How can a binder cover greasy side chains while accommodating the charged and polar groups around them? That is the problem posed by this helix-turn-helix domain-containing protein from Eubacteriales, where leucines and an isoleucine lie among lysines, an aspartate and a glutamine. The binder is a nanobody. All structures and binding effects here are computed rather than measured, and may be mistaken.

Target, possibly one domain of a longer protein: MYYDAIETGRRIQKLRKGKGLTQEQLASLLKVTDRHIRSVESGERNASIDLLVSLSDIFNVSLDYLILGKQTRKQMKEEIHAMLENLSAMVERL

Starting nanobody: QVQLVESGGGLVQVGGSLRLSCVVSGSIFDNNVVGWYRQAPGKRREMVADILSEKYIAYAGSVKGRFTISRDNAKKTSYLQMNNVKPEDTGVYYCRLLGGRAYWGQGTQVTVSS

Predicted starting complex, target first:
Amino acid sequence: MYYDAIETGRRIQKLRKGKGLTQEQLASLLKVTDRHIRSVESGERNASIDLLVSLSDIFNVSLDYLILGKQTRKQMKEEIHAMLENLSAMVERL
Amino acid sequence: QVQLVESGGGLVQVGGSLRLSCVVSGSIFDNNVVGWYRQAPGKRREMVADILSEKYIAYAGSVKGRFTISRDNAKKTSYLQMNNVKPEDTGVYYCRLLGGRAYWGQGTQVTVSS
């Protein structure tokens, strides 16, 4: 197995957008530049181990997911709960 | 339904202190960034502070060292402690929660008088 910077960057971008954060906002929380976040998300630059640990913490996902795209049972459970919340909100609007 | 209610605004003298509170309804508060923005008359709304946790906090340069953002997840509440206030701190302070999209409170007025 190997590190795929493009796929890891794409997962980071998806997670950031899912929390409603701009690149600038995420960069501010991480004490890095928005240019650095953009470079990591595009795959132009590899995320450092320190950055990946912080992103794992901020997004509440595993490093295995960020690096390799492997979901845990915890991540799947959280995704299912989010889907249930969305469905419940839709039902309440009927 | 996500609702954000700010409180604690009012008049404060230059150099004084004021504490703002934002209560967020629902479980969406946990694990999401909450922050404070402000808008002076005729100016754009600007970021004051954002917090995800005690480890991940951002401040605007103009308030760094004077304001402190915090959160209490048990109470679903974010606080903004405003110390050593200046006239330029006058404005409407809005609480904002990022939970897939931005959710805003109605704002609380802060007026710094000399």
């Amino acid at each position: 197995m190997y590190y795929d910077a493009i796929e890891t960057g794409r997962r980071i971008q998806k997670l950031r957008k899912g929390k409603g954060l701009t690149q600038e906002q995420l960069a501010s929380l991480l004490k890095v530049t928005d240019r650095h976040i953009r470079s990591v998300e595009s795959g132009e630059r590899n995320a450092s181990i320190d950055l990946l640990v912080s992103l794992s913490d901020i997004f509440n996902v595993s490093l295995d997911y960020l690096i390799l795209g492997k979901q845990t049972r915890k991540q799947m459970k959280e995704e299912i709960h989010a889907m249930l919340e969305n469905l419940s909100a839709m039902v309440e609007r009927l | 339904q996500v609702q954000l209610v700010e409180s604690g605004g009012g008049l404060v003298q230059v150099g004084g202190s004021l504490r703002l509170s934002c209560v967020v309804s629902g479980s969406i508060f946990d694990n999401n960034v909450v922050g404070w923005y402000r808008q002076a008359p005729g100016k754009r709304r600007e970021m004051v502070a954002d917090i995800l946790s005690e480890k991940y906090i951002a401040y605007a340069g103009s308030v760094k060292g004077r304001f402190t953002i915090s959160r209490d997840n048990a109470k679903k509440t974010s606080y903004l402690q405003m110390n050593n206030v200046k006239p330029e701190d006058t404005g409407v302070y809005y609480c904002r929660l990022l939970g897939g999209r931005a959710y805003w409170g109605q704002g609380t007025q802060v007026t710094v008088s000399s």

Numbering runs sequentially along each chain, and residues belong to the nanobody unless assigned to the target. Each design is compared with the parent sequence, the best so far, which changes only when a design improves on it.

## Design 1

What follows from aspartate in place of Asn32 (CDR1), threonine in place of Ile57 (CDR2) and isoleucine in place of Arg101 (CDR3)?

Prediction: Together they destabilize the complex. Position 57 keeps its backbone hydrogen bond to target Lys31, position 32 loses a faint contact with target Lys19, and position 101 stays unengaged. Elsewhere, framework Tyr37 loses its hydrogen bond to target Gln25, while Tyr56 and Leu98 leave target Leu29 and Gly20, respectively.

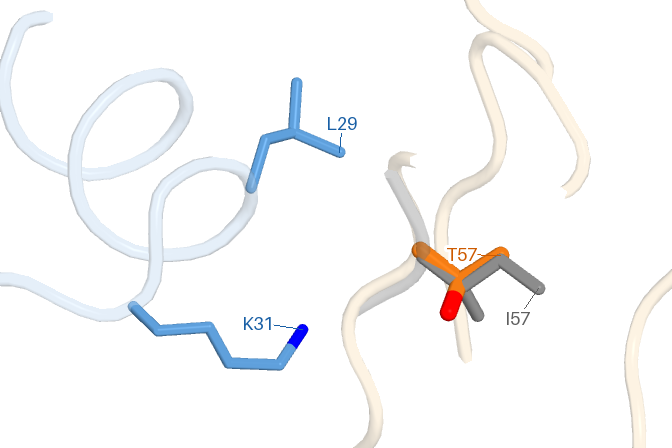
Threonine in place of Ile57 near target Leu29 and Lys31, with the old side chain gray, the new one orange and target residues blue. Here and below, any dashes link polar atoms that lie close in one sampled model; a bond that most other predictions lack is treated as absent in the text.

## Design 2

How does the nanobody fare with histidine in place of Tyr56 and threonine in place of Ala58, both in CDR2, plus tyrosine in place of Gly100 in CDR3?

Prediction: The complex is greatly destabilized, and no reliable binding arrangement emerges. In the parent, Tyr56 covers target Leu29, Ser54, Asp57 and Ile58 and hydrogen-bonds to that aspartate. Ala58 rests on target Ser28, and Gly100 skims target residues 17 to 20. A smaller ring or crowding at either small residue could be responsible.

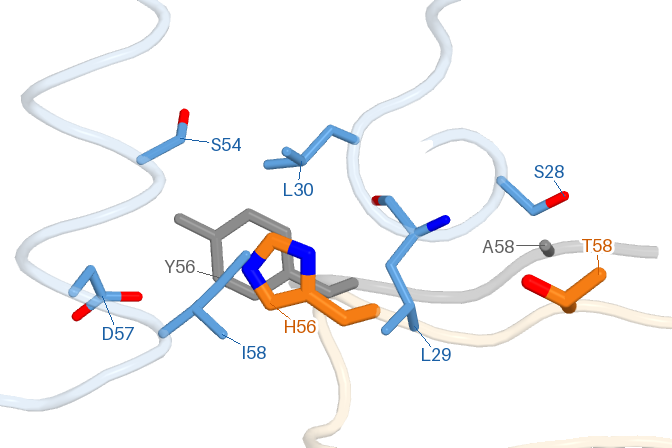
Histidine in place of Tyr56 and threonine in place of Ala58, with target Ser28, Leu29, Asp57 and Ile58.

## Design 3

What does asparagine in place of Ser27, in CDR1, do?

Prediction: Stability is essentially unchanged. Neither polar side chain makes lasting contact with the target.

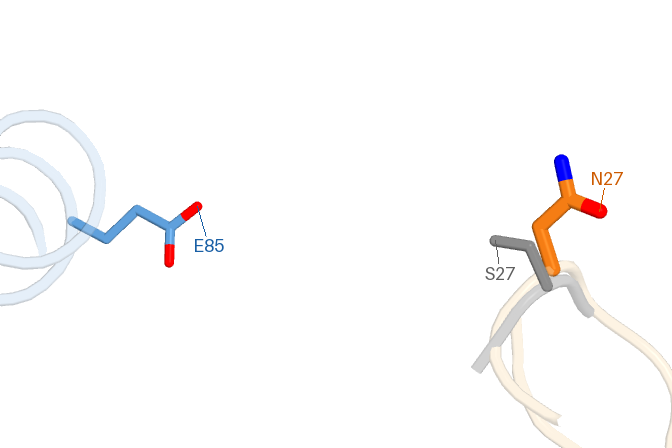
Asparagine in place of Ser27, with target Glu85.

## Design 4

What comes of tyrosine in place of Val33 (CDR1), leucine in place of Asp50 (CDR2) and glutamine in place of Tyr56?

Prediction: This combination severely destabilizes the complex, leaving its geometry uncertain. The parent's Val33 sits against target Leu21, where tyrosine may be too bulky, and Asp50 grazes target Leu29. Glutamine can hydrogen-bond but lacks the broad ring of Tyr56. The three effects cannot be separated.

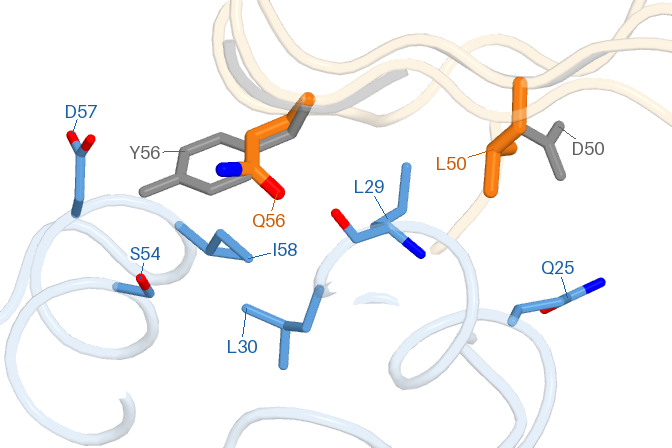
Glutamine in place of Tyr56 and leucine in place of Asp50, laid onto the parent's pose near target Gln25, Leu29 and Asp57.

## Design 5

What is the effect of lysine in place of Asn31, in CDR1?

Prediction: The mutation destabilizes the complex. The backbone hydrogen bond to target Lys19 survives, but Tyr56 loses contact with target Leu29. Bringing a positive charge close to the target's lysine may be unfavorable.

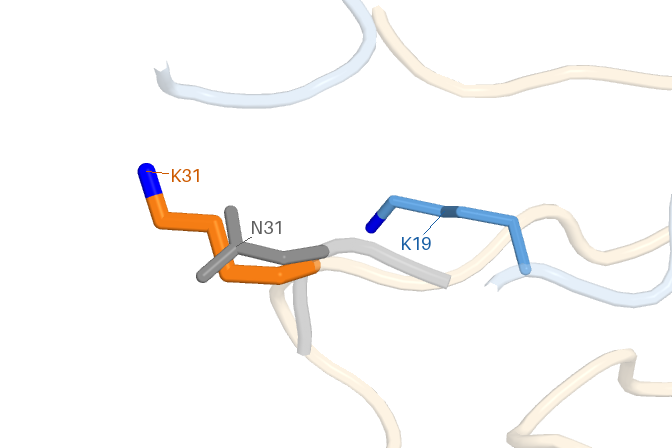
Lysine in place of Asn31, beside target Lys19.

## Design 6

What happens with just aspartate in place of Asn32 and threonine in place of Ile57?

Prediction: A less stable complex results. Thr57 keeps the backbone bond to target Lys31, but Asp32 finds no partner, and Tyr56 and Leu98 again slip off target Leu29 and Gly20. The setback in design 1 therefore does not require the mutation at 101.

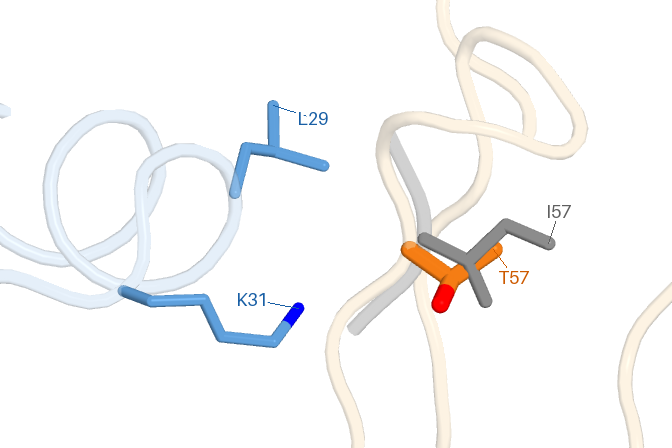
Threonine in place of Ile57, with target Leu29 and Lys31.

## Design 7

How does the complex respond to tyrosine in place of Leu52 (CDR2) and lysine in place of Gly100?

Prediction: It is destabilized, and the nanobody cannot be placed with confidence. Leu52 normally lies against target Ile58, where a ring may fit poorly. Lysine adds bulk and positive charge where glycine skims target Lys17 and Lys19. Either could account for the loss.

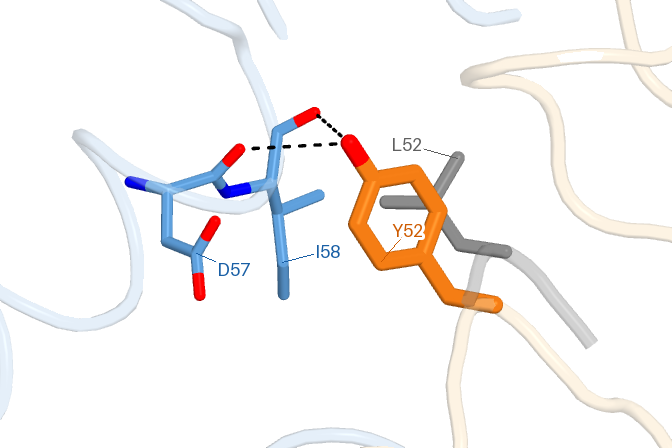
Tyrosine in place of Leu52, with target Asp57 and Ile58.

## Design 8

What about threonine in place of Ile57 with methionine in place of Gly99, in CDR3?

Prediction: The pair stabilizes the complex and gives a new parent sequence. Position 57 still bonds to target Lys31 through its backbone, and methionine, like glycine, only brushes target Lys19. These contacts do not explain the gain, and neither mutation is tested alone.

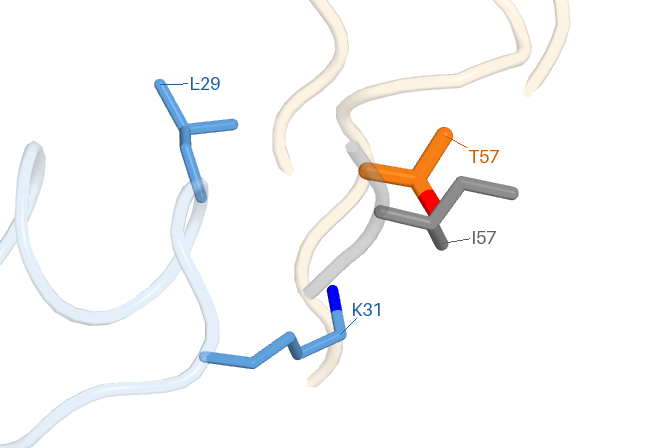
Threonine in place of Ile57, near target Leu29 and Lys31.

## Design 9

What does isoleucine in place of Leu52 change?

Prediction: It stabilizes the complex and is carried forward. Leucine contacts only target Ile58, whereas isoleucine also reaches target Leu29. The two are equally large, so branching nearer the backbone probably suits the shape of this hydrophobic patch.

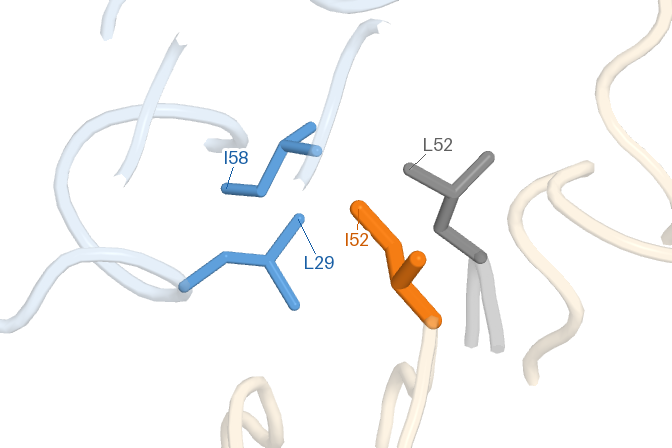
Isoleucine in place of Leu52, with target Leu29 and Ile58.

## Design 10

How do aspartate in place of Asn32 and isoleucine in place of Arg101 affect this parent?

Prediction: They leave stability about the same and are not kept. Asp32, like asparagine, merely grazes target Lys19, and position 101 remains out of contact. Asn31 gains a hydrogen bond to the backbone of target Ile58, and Gly100 a backbone-to-backbone bond with target Lys19, without a net benefit.

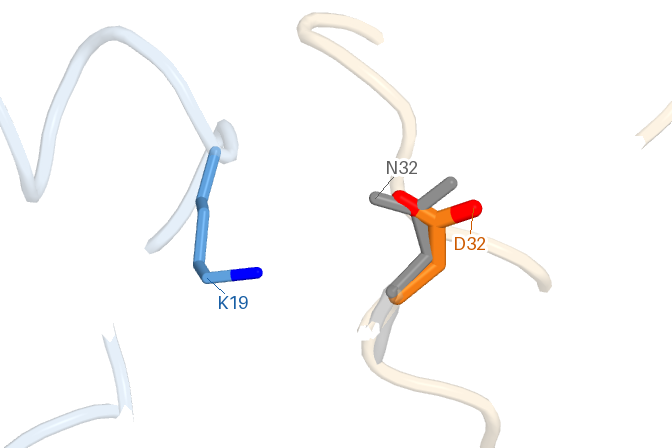
Aspartate in place of Asn32, beside target Lys19.

## Design 11

What results from isoleucine in place of Val33 and leucine in place of Ile52?

Prediction: These mutations destabilize the complex. Ile33 keeps target Leu21 and adds target Leu29, while position 52 gives up that same Leu29 and holds only target Ile58. Undoing design 9 may explain the loss, with the extra contact from position 33 failing to compensate.

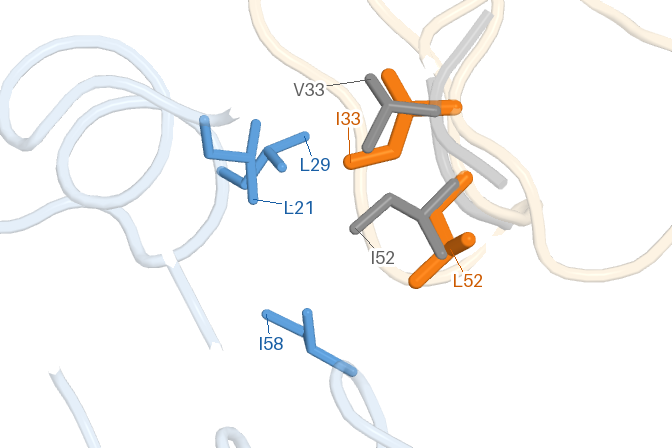
Isoleucine in place of Val33 and leucine in place of Ile52, with target Leu21, Leu29 and Ile58.

## Design 12

What is expected of glutamate in place of Asp50?

Prediction: One extra methylene group sharply destabilizes the complex. Both acids touch target Gln25 and Leu29 only lightly, so the contacts offer no explanation. Perhaps the longer side chain pushes its charge into less favorable surroundings.

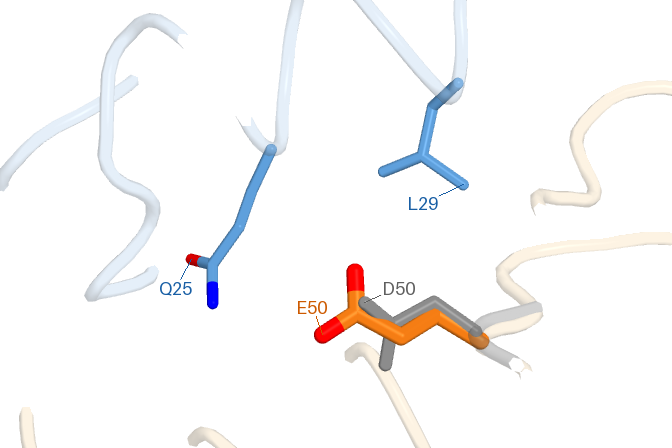
Glutamate in place of Asp50, with target Gln25 and Leu29.

## Design 13

What do leucine in place of Asn31, arginine in place of Tyr56 and glutamine in place of Arg96 (CDR3) do together?

Prediction: They strongly destabilize the complex, and no dependable pose is found. In this parent, Asn31 bonds through its backbone to target Lys19, Arg96 grazes target Gln25, and Tyr56 covers target Leu30, Ser54, Asp57 and Ile58. Arginine could in principle pair with that aspartate, but may replace the ring's packing poorly. Every replacement of Tyr56 fares badly, though always alongside other mutations.

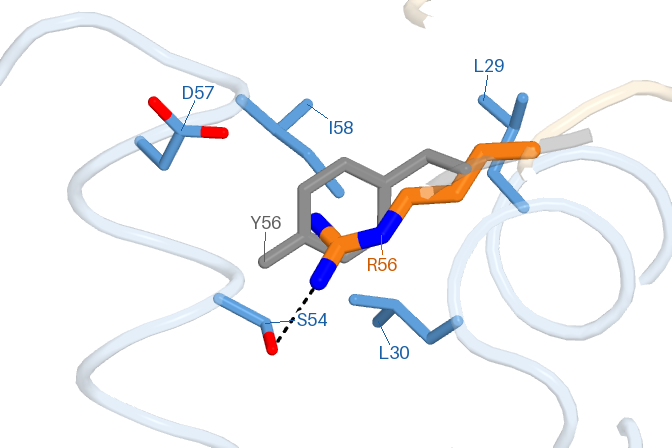
Arginine in place of Tyr56, with target Leu30, Ser54, Asp57 and Ile58.

## Design 14

What does leucine in place of Val34, in CDR1, do?

Prediction: The complex is about as stable as before, so the parent stands. Neither residue holds a contact with the target, although Asn31 gains a hydrogen bond to the backbone of target Ile58.

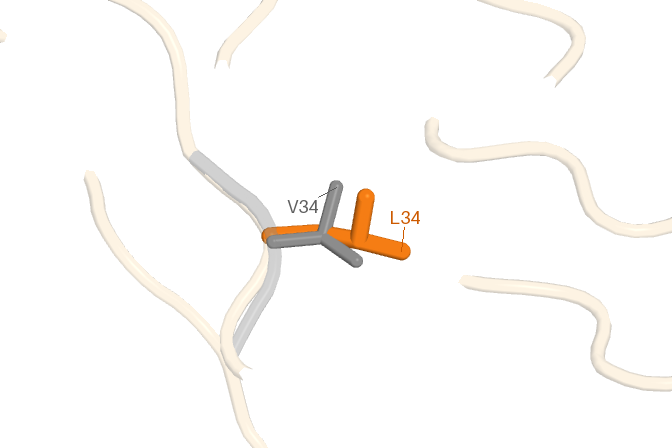
Leucine in place of Val34, with no target residue close enough to draw.

## Design 15

What is the consequence of serine in place of Gly100?

Prediction: Even this small side chain greatly destabilizes the complex. Glycine's light contacts with target Lys17, Gly18, Lys19 and Gly20 disappear, as does the bond from Tyr37 to target Gln25. The loop may need glycine's small size or backbone freedom, which would also fit the results with tyrosine and lysine here.

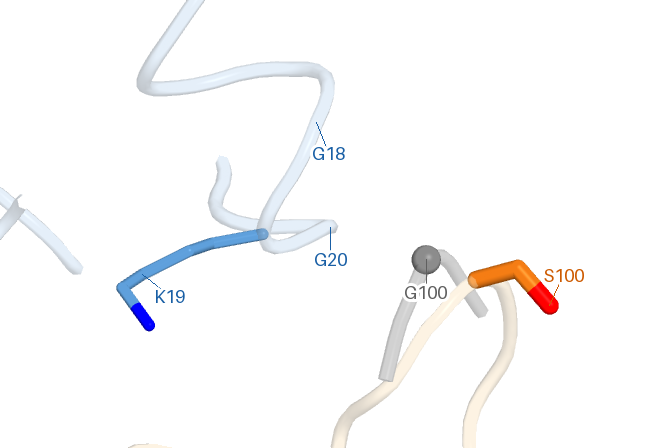
Serine in place of Gly100, with target Gly18, Lys19 and Gly20.

## Design 16

What follows from serine in place of Val33, serine in place of Asp50 and valine in place of Thr57?

Prediction: Stability falls steeply, with no trustworthy pose. Serine offers less surface than valine for covering target Leu21, and the acid near target Gln25 and Leu29 is gone. Valine could in principle keep the backbone bond to target Lys31, but no single cause is established.

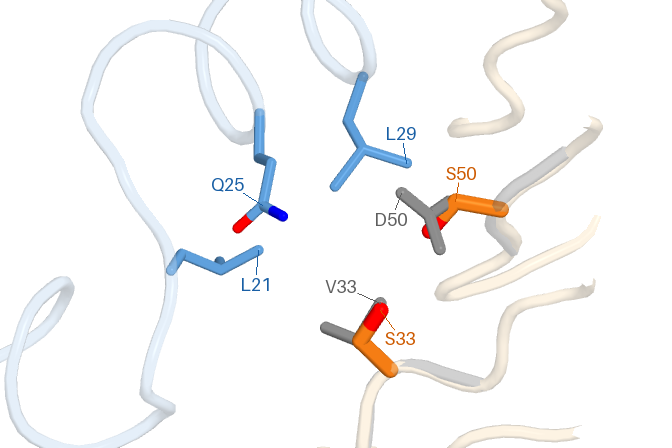
Serines in place of Val33 and Asp50, laid onto the parent's pose near target Leu21, Gln25 and Leu29.

## Design 17

How does the nanobody fare with arginine in place of Asn32, glutamate in place of Asp50 and tyrosine in place of Arg96?

Prediction: The complex is heavily destabilized despite new contacts. Glu50 now presses on target Gln25 and Leu29 and hydrogen-bonds to the glutamine, while position 96 still only grazes it. Arg32 forms a salt bridge with target Glu85 but lies near the like-charged target Lys19. Gln1 and Ile28 pick up target Glu92 and Glu85, respectively, and Arg101 approaches target Arg93. Repulsion may contribute, though Glu50 is already very costly alone.

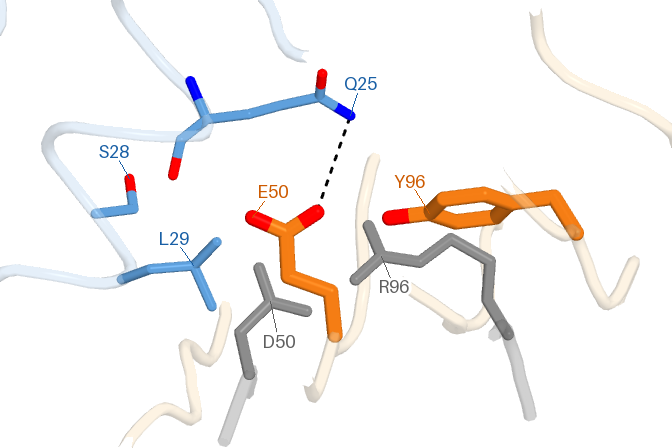
Glutamate in place of Asp50 and tyrosine in place of Arg96, with target Gln25, Ser28 and Leu29.

## Design 18

What comes of aspartate in place of Asn32, threonine in place of Val33 and leucine in place of Val34?

Prediction: The trio stabilizes the complex and is kept. Asp32 turns a faint contact with target Lys19 into a salt bridge, Thr33 preserves valine's packing against target Leu21, and Leu34 stays out of contact. Asn31 trades its backbone bond to target Lys19 for a side-chain bond and also reaches the backbone of target Ile58. Gly100 bonds backbone-to-backbone with target Lys19. Earlier designs with Asp32 or Leu34 bring no gain, so Thr33 may help position the loop, but it is never tested alone.

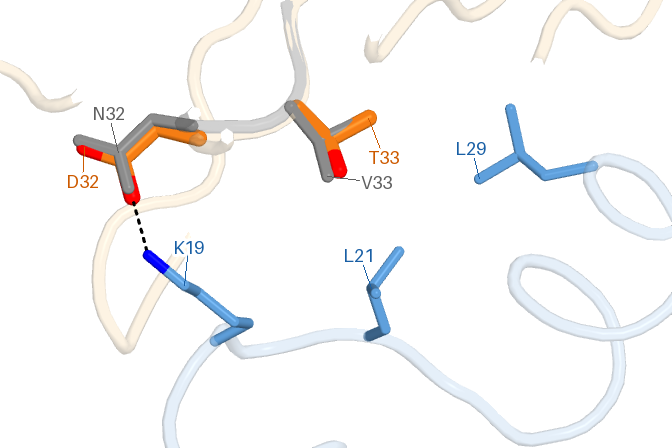
Threonine in place of Val33 and aspartate in place of Asn32, with target Lys19, Leu21 and Leu29.

## What the predictions favor

Design 18 is the best overall, with a confidently modelled interface and a complex predicted to be far more stable than the starting one. It carries Asp32, Thr33, Leu34, Ile52, Thr57 and Met99.

Final nanobody: QVQLVESGGGLVQVGGSLRLSCVVSGSIFDNDTLGWYRQAPGKRREMVADIISEKYTAYAGSVKGRFTISRDNAKKTSYLQMNNVKPEDTGVYYCRLLMGRAYWGQGTQVTVSS

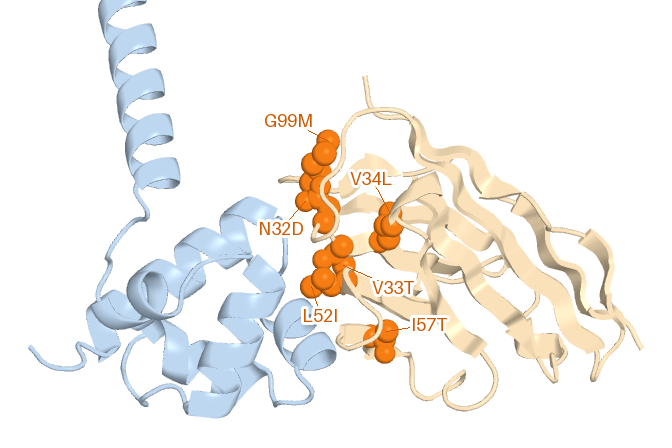
The final complex, with the target pale blue, the nanobody pale orange and side chains that differ from the start as orange spheres.

The predictions favor close-fitting cover for the target's hydrophobic residues: isoleucine at 52 against target Leu29 and Ile58, and a compact branched residue at 33, together with Leu98, against target Leu21. Tyrosine at 56 supplies both a ring for packing and a hydroxyl for target Asp57, which also forms a salt bridge with Lys55. Small Ala58 rests on target Ser28 and Leu29.

Among the polar contacts, target Lys19 is best met by Asn31, the backbone of Gly100 and, with Thr33 and Leu34 alongside, an aspartate at 32. Tyr37 hydrogen-bonds to target Gln25, and position 57 holds target Lys31 through its backbone.

The predictions argue against positive charge near target Lys19, against lengthening Asp50 and against any side chain at 100. Less directly, they discourage replacing Tyr56 or putting large rings at 33 and 52.